A binder for this site has to handle charge and grease side by side. The target, a TNase-like domain-containing protein from a Nitrospirota bacterium (possibly just one domain of it), presents a helix on which a glutamate, a leucine and an arginine lie in a row. Covering the leucine is attractive, but burying its charged neighbours is costly unless they get polar partners in place of water.

The target sequence: MTYAVILSAALVGLMSGCATASARVPVTPSTPPTFLGEVVGVHDGDSITVLARGIKEKIRLMGIDCPETDQPFGEAATLATTRLALHQTVTVTNMGRDRYHRLLGEIVLSDQRILNHELVREGACWWYHVYAPHNTTLQALETDARTLKRGLWADPAPTPPWEWRKQKK

The starting design, a 70-residue minibinder: MSRKEIDEFIEALRRAMEGDPDAWGEIYRSPALEPARKMLRELLKSNNVNAKTFEEFLEKLKKELEKLAQ

This is the structural model for those sequences.
């Protein structure tokens, strides 16, 4: 009877081996919710590369849609993002990843302005209402840009990038 | 396109990169600037433009536009 109890304690020791297997050290942590980095590439108005923690992160600017590189105003959008962000140290707010492994992000510039907002404010890019329907700040910034005929809003009938992409086929 | 039109386009681009809110509209409202806008798009595909290299890029663009005018 007593030895069976002691052998049950040895079985508890074997369960410690199972607990050791269950206590595996977690693998590399995911991308932080915010991080600091340098913008080292601009690919188009809403796509940048940030170098942070030794890693180049491809970032899609959240809540906006910029004219495609082959679309009217595409070069304007690219140059606007370049002017505001390239070689700047920025804070990235991580909002998840898309199907293409790009980080969806909001970019805070060194002067505390938000790149995503500034691109809409100056009429370089659209508020992407389908994916950001509740972003009343972007909505208001686009309304102001339209009223003031800034950037792409100087065109009386600009094609949205999401419509441009459909027409390419 | 005239030399005057080329100079106006280059100056408008410079103002746009300095943050002038009206410069993009000026660049895109004029049909006469369509050849210049096309050249800008083509050169941006093959050049990495930043604040340090922007004036060098403008000189390259100006030279290419001058070739079109010949």
């Amino acid at each position: 009877m007593t030895y069976a109890v002691i052998l049950s304690a040895a079985l508890v020791g074997l369960m410690s081996g199972c607990a050791t297997a269950s206590a595996r050290v977690p693998v590399t942590p995911s991308t932080p919710p915010t991080f600091l980095g340098e913008v080292v590439g601009v690919h188009d108005g809403d796509s940048i590369t940030v170098l942070a923690r030794g890693i180049k992160e491809k970032i899609r600017l959240m809540g906006i849609d910029c004219p495609e590189t082959d679309q009217p105003f595409g070069e304007a959008a690219t140059l606007a993002t370049t002017r505001l962000a390239l070689h700047q140290t920025v804070t990235v707010t991580n909002m998840g990843r898309d199907r293409y492994h790009r980080l969806l992000g909001e970019i805070v510039l060194s002067d505390q302005r938000i790149l995503n907002h500034e691109l809409v404010r100056e009429g370089a890019c659209w508020w992407y209402h389908v994916y950001a329907p509740h972003n009343t700040t972007l909505q208001a910034l686009e309304t102001d840009a339209r009223t003031l005929k800034r950037g792409l809003w100087a065109d009386p009938a600009p094609t949205p990038p999401w419509e441009w992409r459909k027409q390419k086929k | 396109m005239s030399r005057k039109e080329i100079d106006e386009f280059i100056e408008a681009l410079r103002r746009a990169m300095e943050g002038d809110p009206d410069a993009w509209g000026e660049i895109y409202r004029s049909p006469a600037l369509e050849p210049a806008r096309k050249m800008l798009r083509e050169l941006l595909k093959s050049n990495n433009v930043n604040a340090k290299t922007f004036e060098e890029f403008l000189e390259k663009l100006k030279k290419e536009l001058e070739k079109l005018a010949q």

All structures here were predicted, and changes in binding were judged by computation, not at the bench.

In the starting model, binder Y28, L40, R41 and L44 surrounded target E75, with Y28 giving it a hydrogen bond and R41 a salt bridge. Binder M17, W24 and L44 covered target L79. A script chose substitutions in the binder, and each candidate was compared with the best design so far, called the reference. At first that was the starting design.

## Candidate 1: L40V+R41Y+L44E

L40V+R41Y+L44E ranked far lower. All three positions lie on the binder's third helix and had pressed against target E75, with L44 also reaching target L79. The model could not place the variant confidently, so any explanation is an inference. Tyrosine cannot replace a salt bridge, and a new glutamate beside E75 would probably repel it.

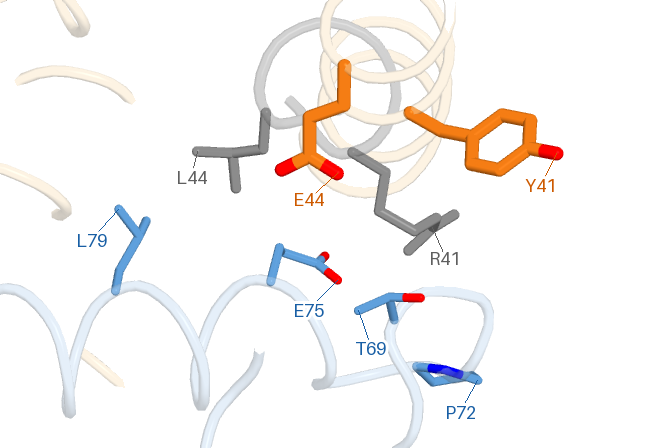
R41Y and L44E laid onto the earlier pose near target T69, P72, E75 and L79, with old side chains gray, new ones orange and target residues blue. In every panel, a dashed line is a polar contact in that particular model; a bond that most other predictions lack is treated as absent in the text.

## Candidate 2: E18D+L40F

Predicted affinity was lower with E18D+L40F. E18, on the first helix, had only grazed target R83, and aspartate keeps its charge. L40 had rested on target E75, where a rigid ring may fit less easily than leucine. No reliable pose emerged to test that idea.

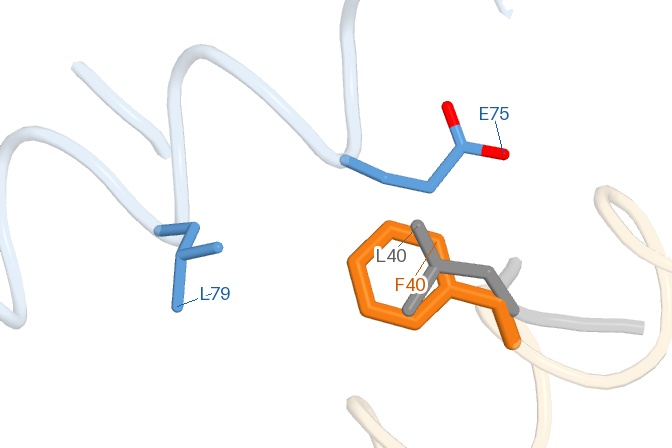
L40F beside target E75 and L79.

## Candidate 3: E18D+L40Y+R41Q

E18D+L40Y+R41Q was expected to be a much weaker binder, and its placement was uncertain. This put another ring at position 40 and also neutralized position 41. Glutamine can donate hydrogen bonds, but it lacks the charge that had paired R41 with target E75.

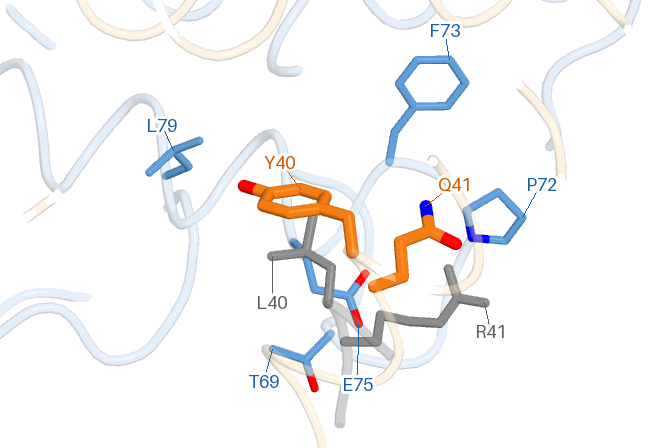
R41Q and L40Y with target T69, P72, F73, E75 and L79.

## Candidate 4: M17F+P21D+R29H

M17F+P21D+R29H was predicted to diminish binding. M17 had lain across target L79 and R83, a surface that may suit a flexible chain better than a ring. On the second helix, P21 had no lasting contact and R29 only brushed target A154. With no trustworthy pose, the three effects could not be separated.

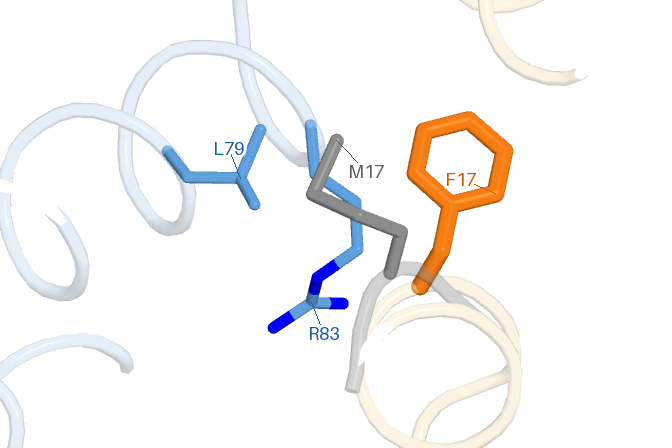
M17F next to target L79 and R83.

## Candidate 5: L13K+G25S+L40M

Predicted binding was sharply reduced for L13K+G25S+L40M, which found no well-defined position on the target. L13 had been at the fringe of target L79, G25 at the fringe of target A154, and L40 against target E75. Methionine is a mild replacement for leucine, so a lysine near a hydrophobic patch, or a side chain where glycine had none, could just as well have been responsible.

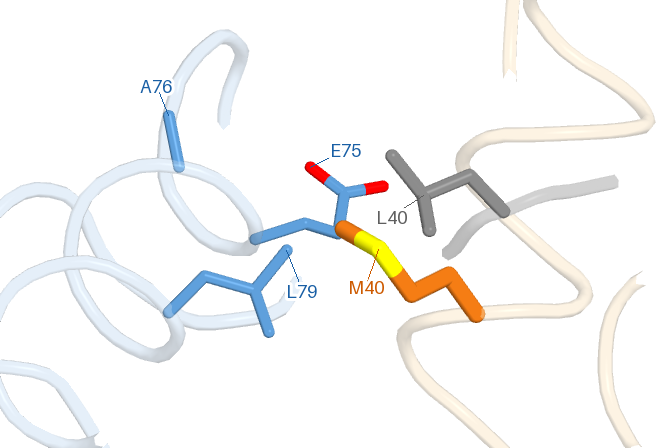
L40M with target E75, A76 and L79.

## Candidate 6: E18D+L40Y+N50G

E18D+L40Y+N50G ranked much lower, again without a dependable pose. It shared two substitutions with candidate 3 but kept R41, so retaining that arginine was not enough. Glycine also removed the side chain of N50, which had leaned on target L86 and H87 from a binder loop, and may have loosened that loop.

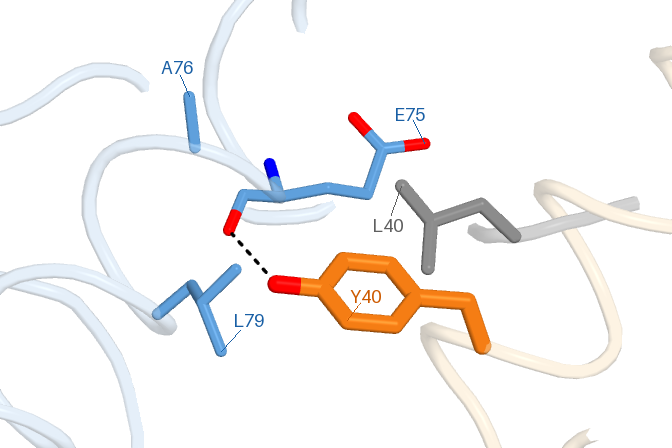
L40Y near target E75, A76 and L79.

## Candidate 7: L13A+P21S+V49A

With L13A+P21S+V49A, predicted affinity was far lower. P21 had made no regular contact, while L13 and V49 had only skimmed target L79, with V49 also near target T82 and L86. Such light contacts do not explain the drop, and the new pose was unresolved. Trimming two hydrophobic side chains may have weakened the binder's own packing.

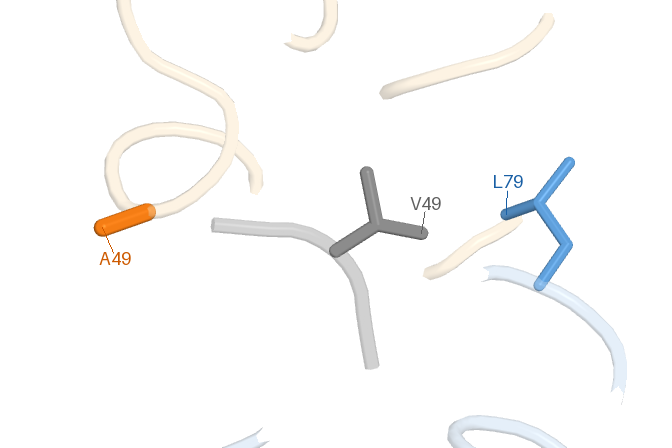
V49A laid onto the earlier pose, beside target L79.

## Candidate 8: P21G+R29N+R41F

P21G+R29N+R41F was predicted to diminish binding greatly, and the model settled on no convincing complex. P21 and R29 had contributed little direct contact, although glycine can destabilize a helix. The clearest chemical loss was at position 41, where phenylalanine offers target E75 neither a charge nor a hydrogen bond donor.

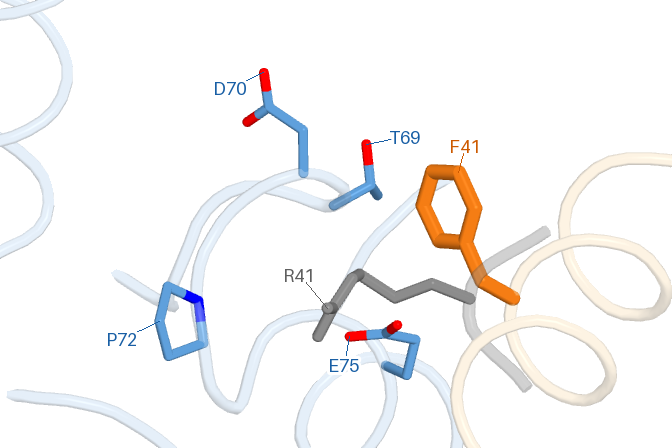
R41F among target T69, D70, P72 and E75.

## Candidate 9: L13M+E18W+R41M

Predicted binding was essentially unchanged with L13M+E18W+R41M, so the starting design remained the reference. M13 still grazed target L79, W18 found no lasting partner, and M41 lay against target T69, E75 and T78.

The binder shifted, and its R37, a helical turn away from position 41, took over the salt bridge to target E75. Binder Y28 gained contact with target P72. In exchange, binder A16 lost its backbone hydrogen bond to target R83, M17 left target L79, and L40 left target E75. R41 was therefore replaceable in this setting, perhaps because another arginine stood in.

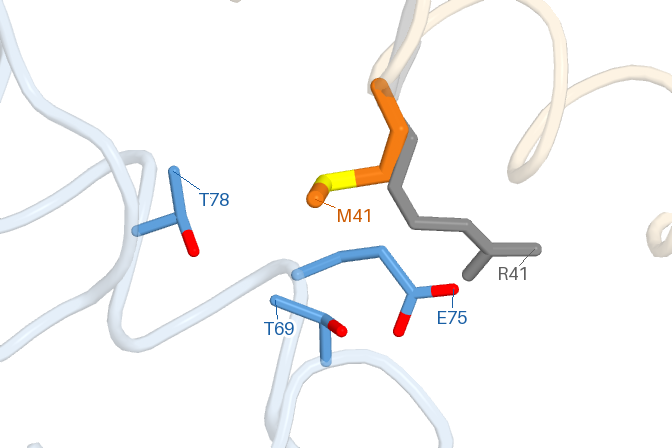
R41M with target T69, E75 and T78, the old binder laid onto the new pose.

## Candidate 10: R41E+N50Q

R41E+N50Q ranked far below the reference and could not be docked with confidence. Glutamine lengthened the loop residue that had touched target L86 and H87. The charge reversal is the likelier cause, since it put a carboxylate where target E75 had had a positive partner.

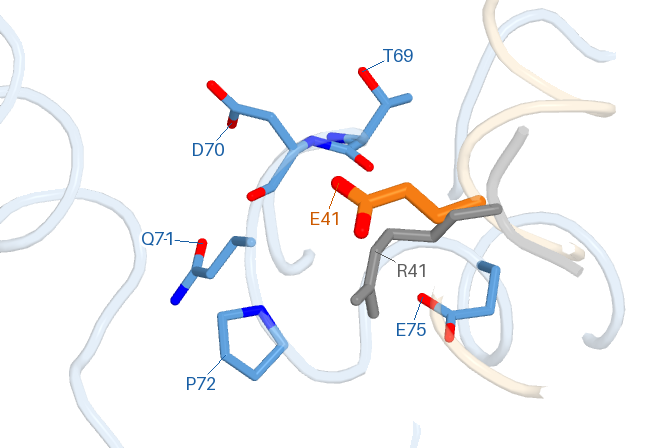
R41E with target T69, D70, Q71, P72 and E75.

## Candidate 11: A16E+M17F+G19R

A16E+M17F+G19R was expected to be a far weaker binder. All three positions, at the end of the first helix and in the following loop, had met target R83: A16 through a backbone hydrogen bond, M17 by packing and G19 only faintly. Three larger side chains may have crowded this corner, and R19 could repel target R83, but the pose was too uncertain to say.

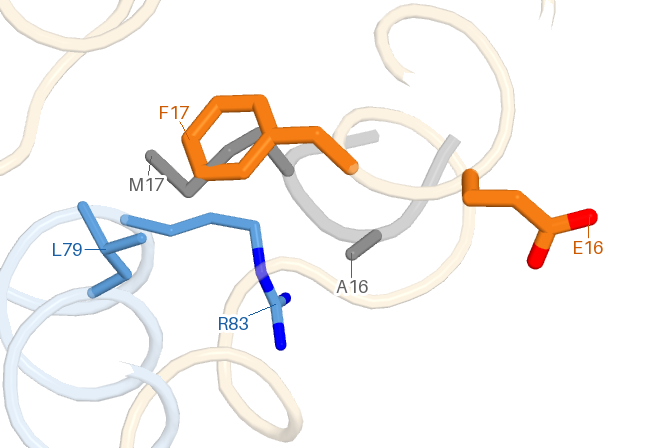
A16E and M17F laid onto the earlier pose by target L79 and R83.

## Candidate 12: G25A+L40T+L44N

Predicted affinity fell steeply with G25A+L40T+L44N, and no clear binding mode remained. Alanine added a methyl group near target A154. The other two substitutions replaced the leucines over target E75 and L79 with smaller polar residues, which probably gave up hydrophobic contact. Both are also poorer helix formers than leucine.

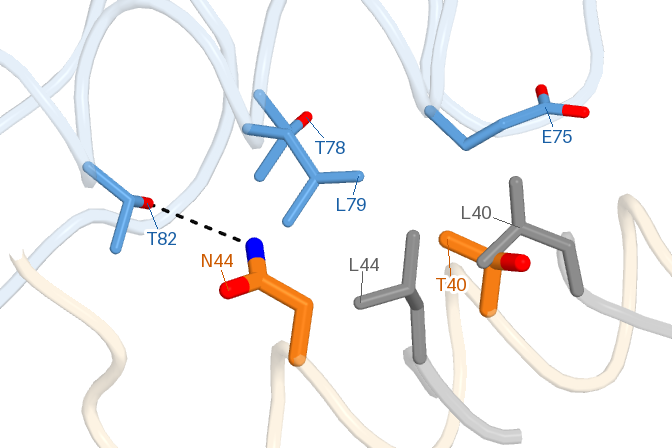
L44N and L40T facing target E75, T78, L79 and T82.

## Candidate 13: E18Y+P21N+R41T

E18Y+P21N+R41T ranked lower. Positions 18 and 21 had been marginal to the interface, whereas R41 had paired with target E75. Threonine is uncharged and probably too short to cover the surface that methionine reached in candidate 9, though there was no firm pose to confirm this.

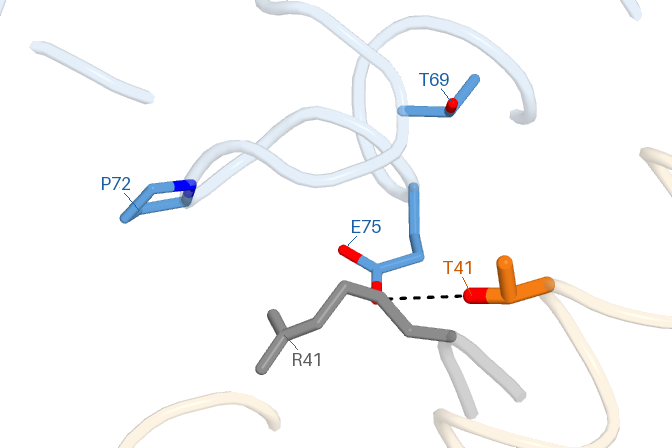
R41T near target T69, P72 and E75.

## Candidate 14: P21S+D22L

P21S+D22L was predicted to boost binding and became the reference. Neither position, at the start of the second helix, had held a steady contact. Now S21 sat against target E122 and R150 and made a backbone-to-backbone hydrogen bond with target G151, while L22 lightly touched target L148, K149 and R150. Elsewhere, binder Y28 reached target P72, binder R41 bonded to the backbone of target T69, and the bond from binder A16 to target R83 was lost.

Serine has the backbone NH that proline lacks, which may have enabled the new bond. Yet P21S was also part of candidate 7, which ranked far lower, so its value may depend on its companions.

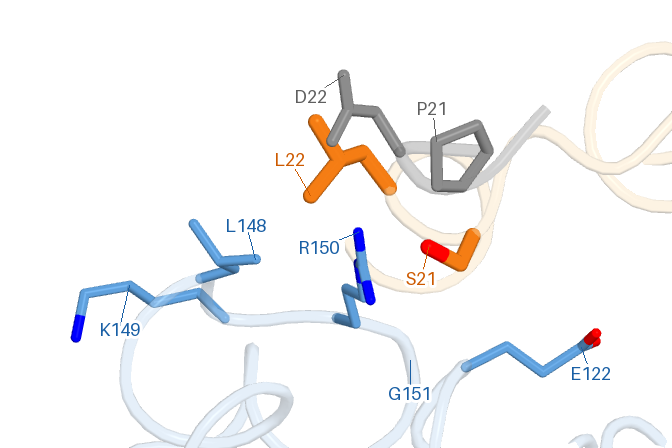
P21S and D22L with target E122, L148, K149, R150 and G151.

## Candidate 15: L22E+R37V+N50E

Against the new reference, predicted binding was reduced by L22E+R37V+N50E. E22 lost the leucine's light contacts, despite the positive charges of target K149 and R150. V37 packed against target E75, which R37 had only brushed, but valine cannot offer it a charge. E50 gave up target L86 and H87, including a hydrogen bond to the histidine, and lay on target G41 instead. Binder L44 gained target T78, apparently too little to compensate.

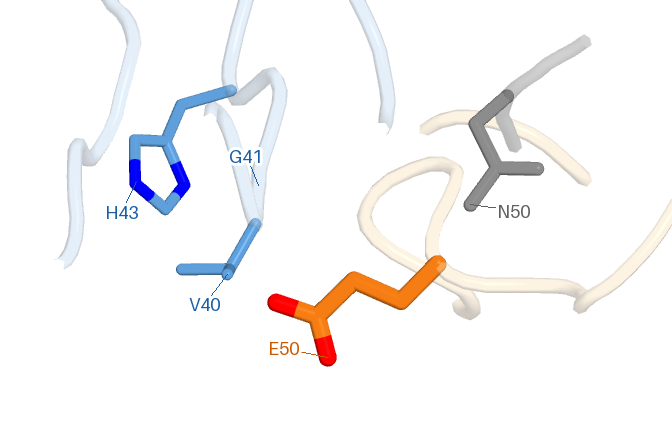
N50E with target V40, G41 and H43, the old binder laid onto the new pose.

## Candidate 16: E18R+P35V+A51E

E18R+P35V+A51E, added to candidate 14, ranked far higher and became the reference. R18 only grazed target R83, and neither V35 in the third helix nor E51 in the fourth had a steady target contact, so direct contacts do not explain the gain.

The larger changes were elsewhere. Binder R37 formed a salt bridge with target E75 and binder L44 gained target T78, while M17 left target R83 and L40 left target L79. Replacing a proline may have adjusted the third helix to bring R37 into reach, but no substitution was tried alone.

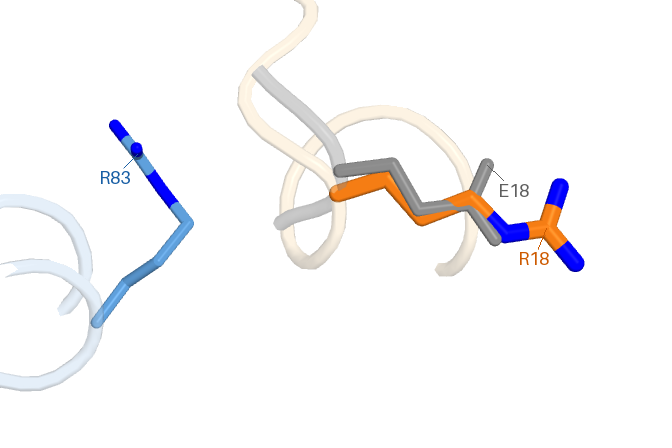
E18R beside target R83.

## Candidate 17: Y28F+L44W

Y28F+L44W was expected to be a much weaker binder than candidate 16, and its pose was unreliable. Y28 had packed on target P72 and F73 and hydrogen-bonded to target E75 and the F73 backbone. Phenylalanine keeps the ring but loses the hydroxyl. L44 had fitted against target E75, T78 and L79, where tryptophan may be too bulky. Either change could account for the loss.

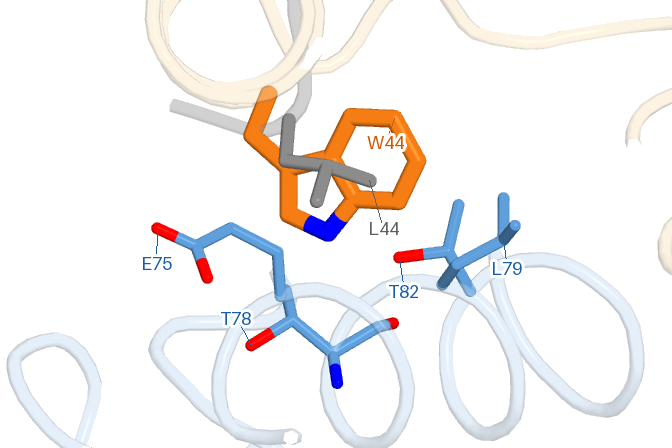
L44W with target E75, T78, L79 and T82.

## What this target wants from a binder

Candidate 16 was the best design overall, with a confidently modelled interface and predicted affinity far higher than at the start. It carried P21S+D22L and E18R+P35V+A51E.

The final sequence: MSRKEIDEFIEALRRAMRGDSLAWGEIYRSPALEVARKMLRELLKSNNVNEKTFEEFLEKLKKELEKLAQ

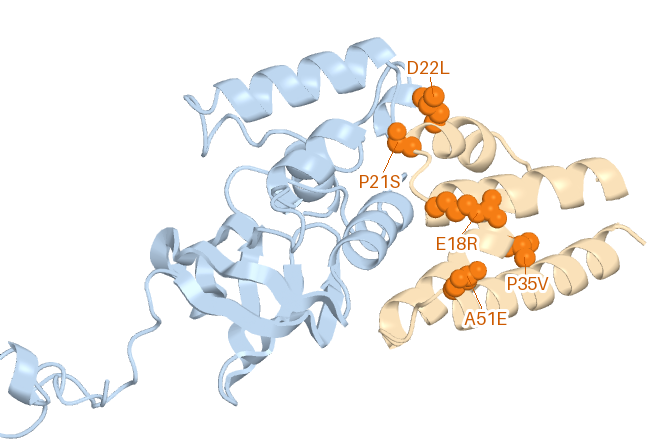
The whole final complex, with the target pale blue, the binder pale orange and side chains that differ from the start as orange spheres.

The predictions favor surrounding target E75 with complementary partners: arginines at binder positions 37 and 41 for salt bridges, tyrosine at 28 for hydrogen bonding, and leucines at 40 and 44 for packing. They also favor hydrophobic cover for target L79, supplied in the final model by binder W24, L44 and F54, with W24 extending to target F73, A76 and G151.

At one edge, the favored pair was a small serine at 21, bonded to the backbone of target G151, and a leucine at 22 against target R150. At the other, binder N47 bonded to the backbone of target V42 and binder V49 rested on target T82.

The predictions argue against acidic residues at 41 or 44, rings or smaller polar residues in place of L40 and L44, and phenylalanine at 17 or 28. Removing R41 was tolerated only in the candidate where R37 took over its salt bridge. Because every substitution came with others, these preferences are inferences from combinations.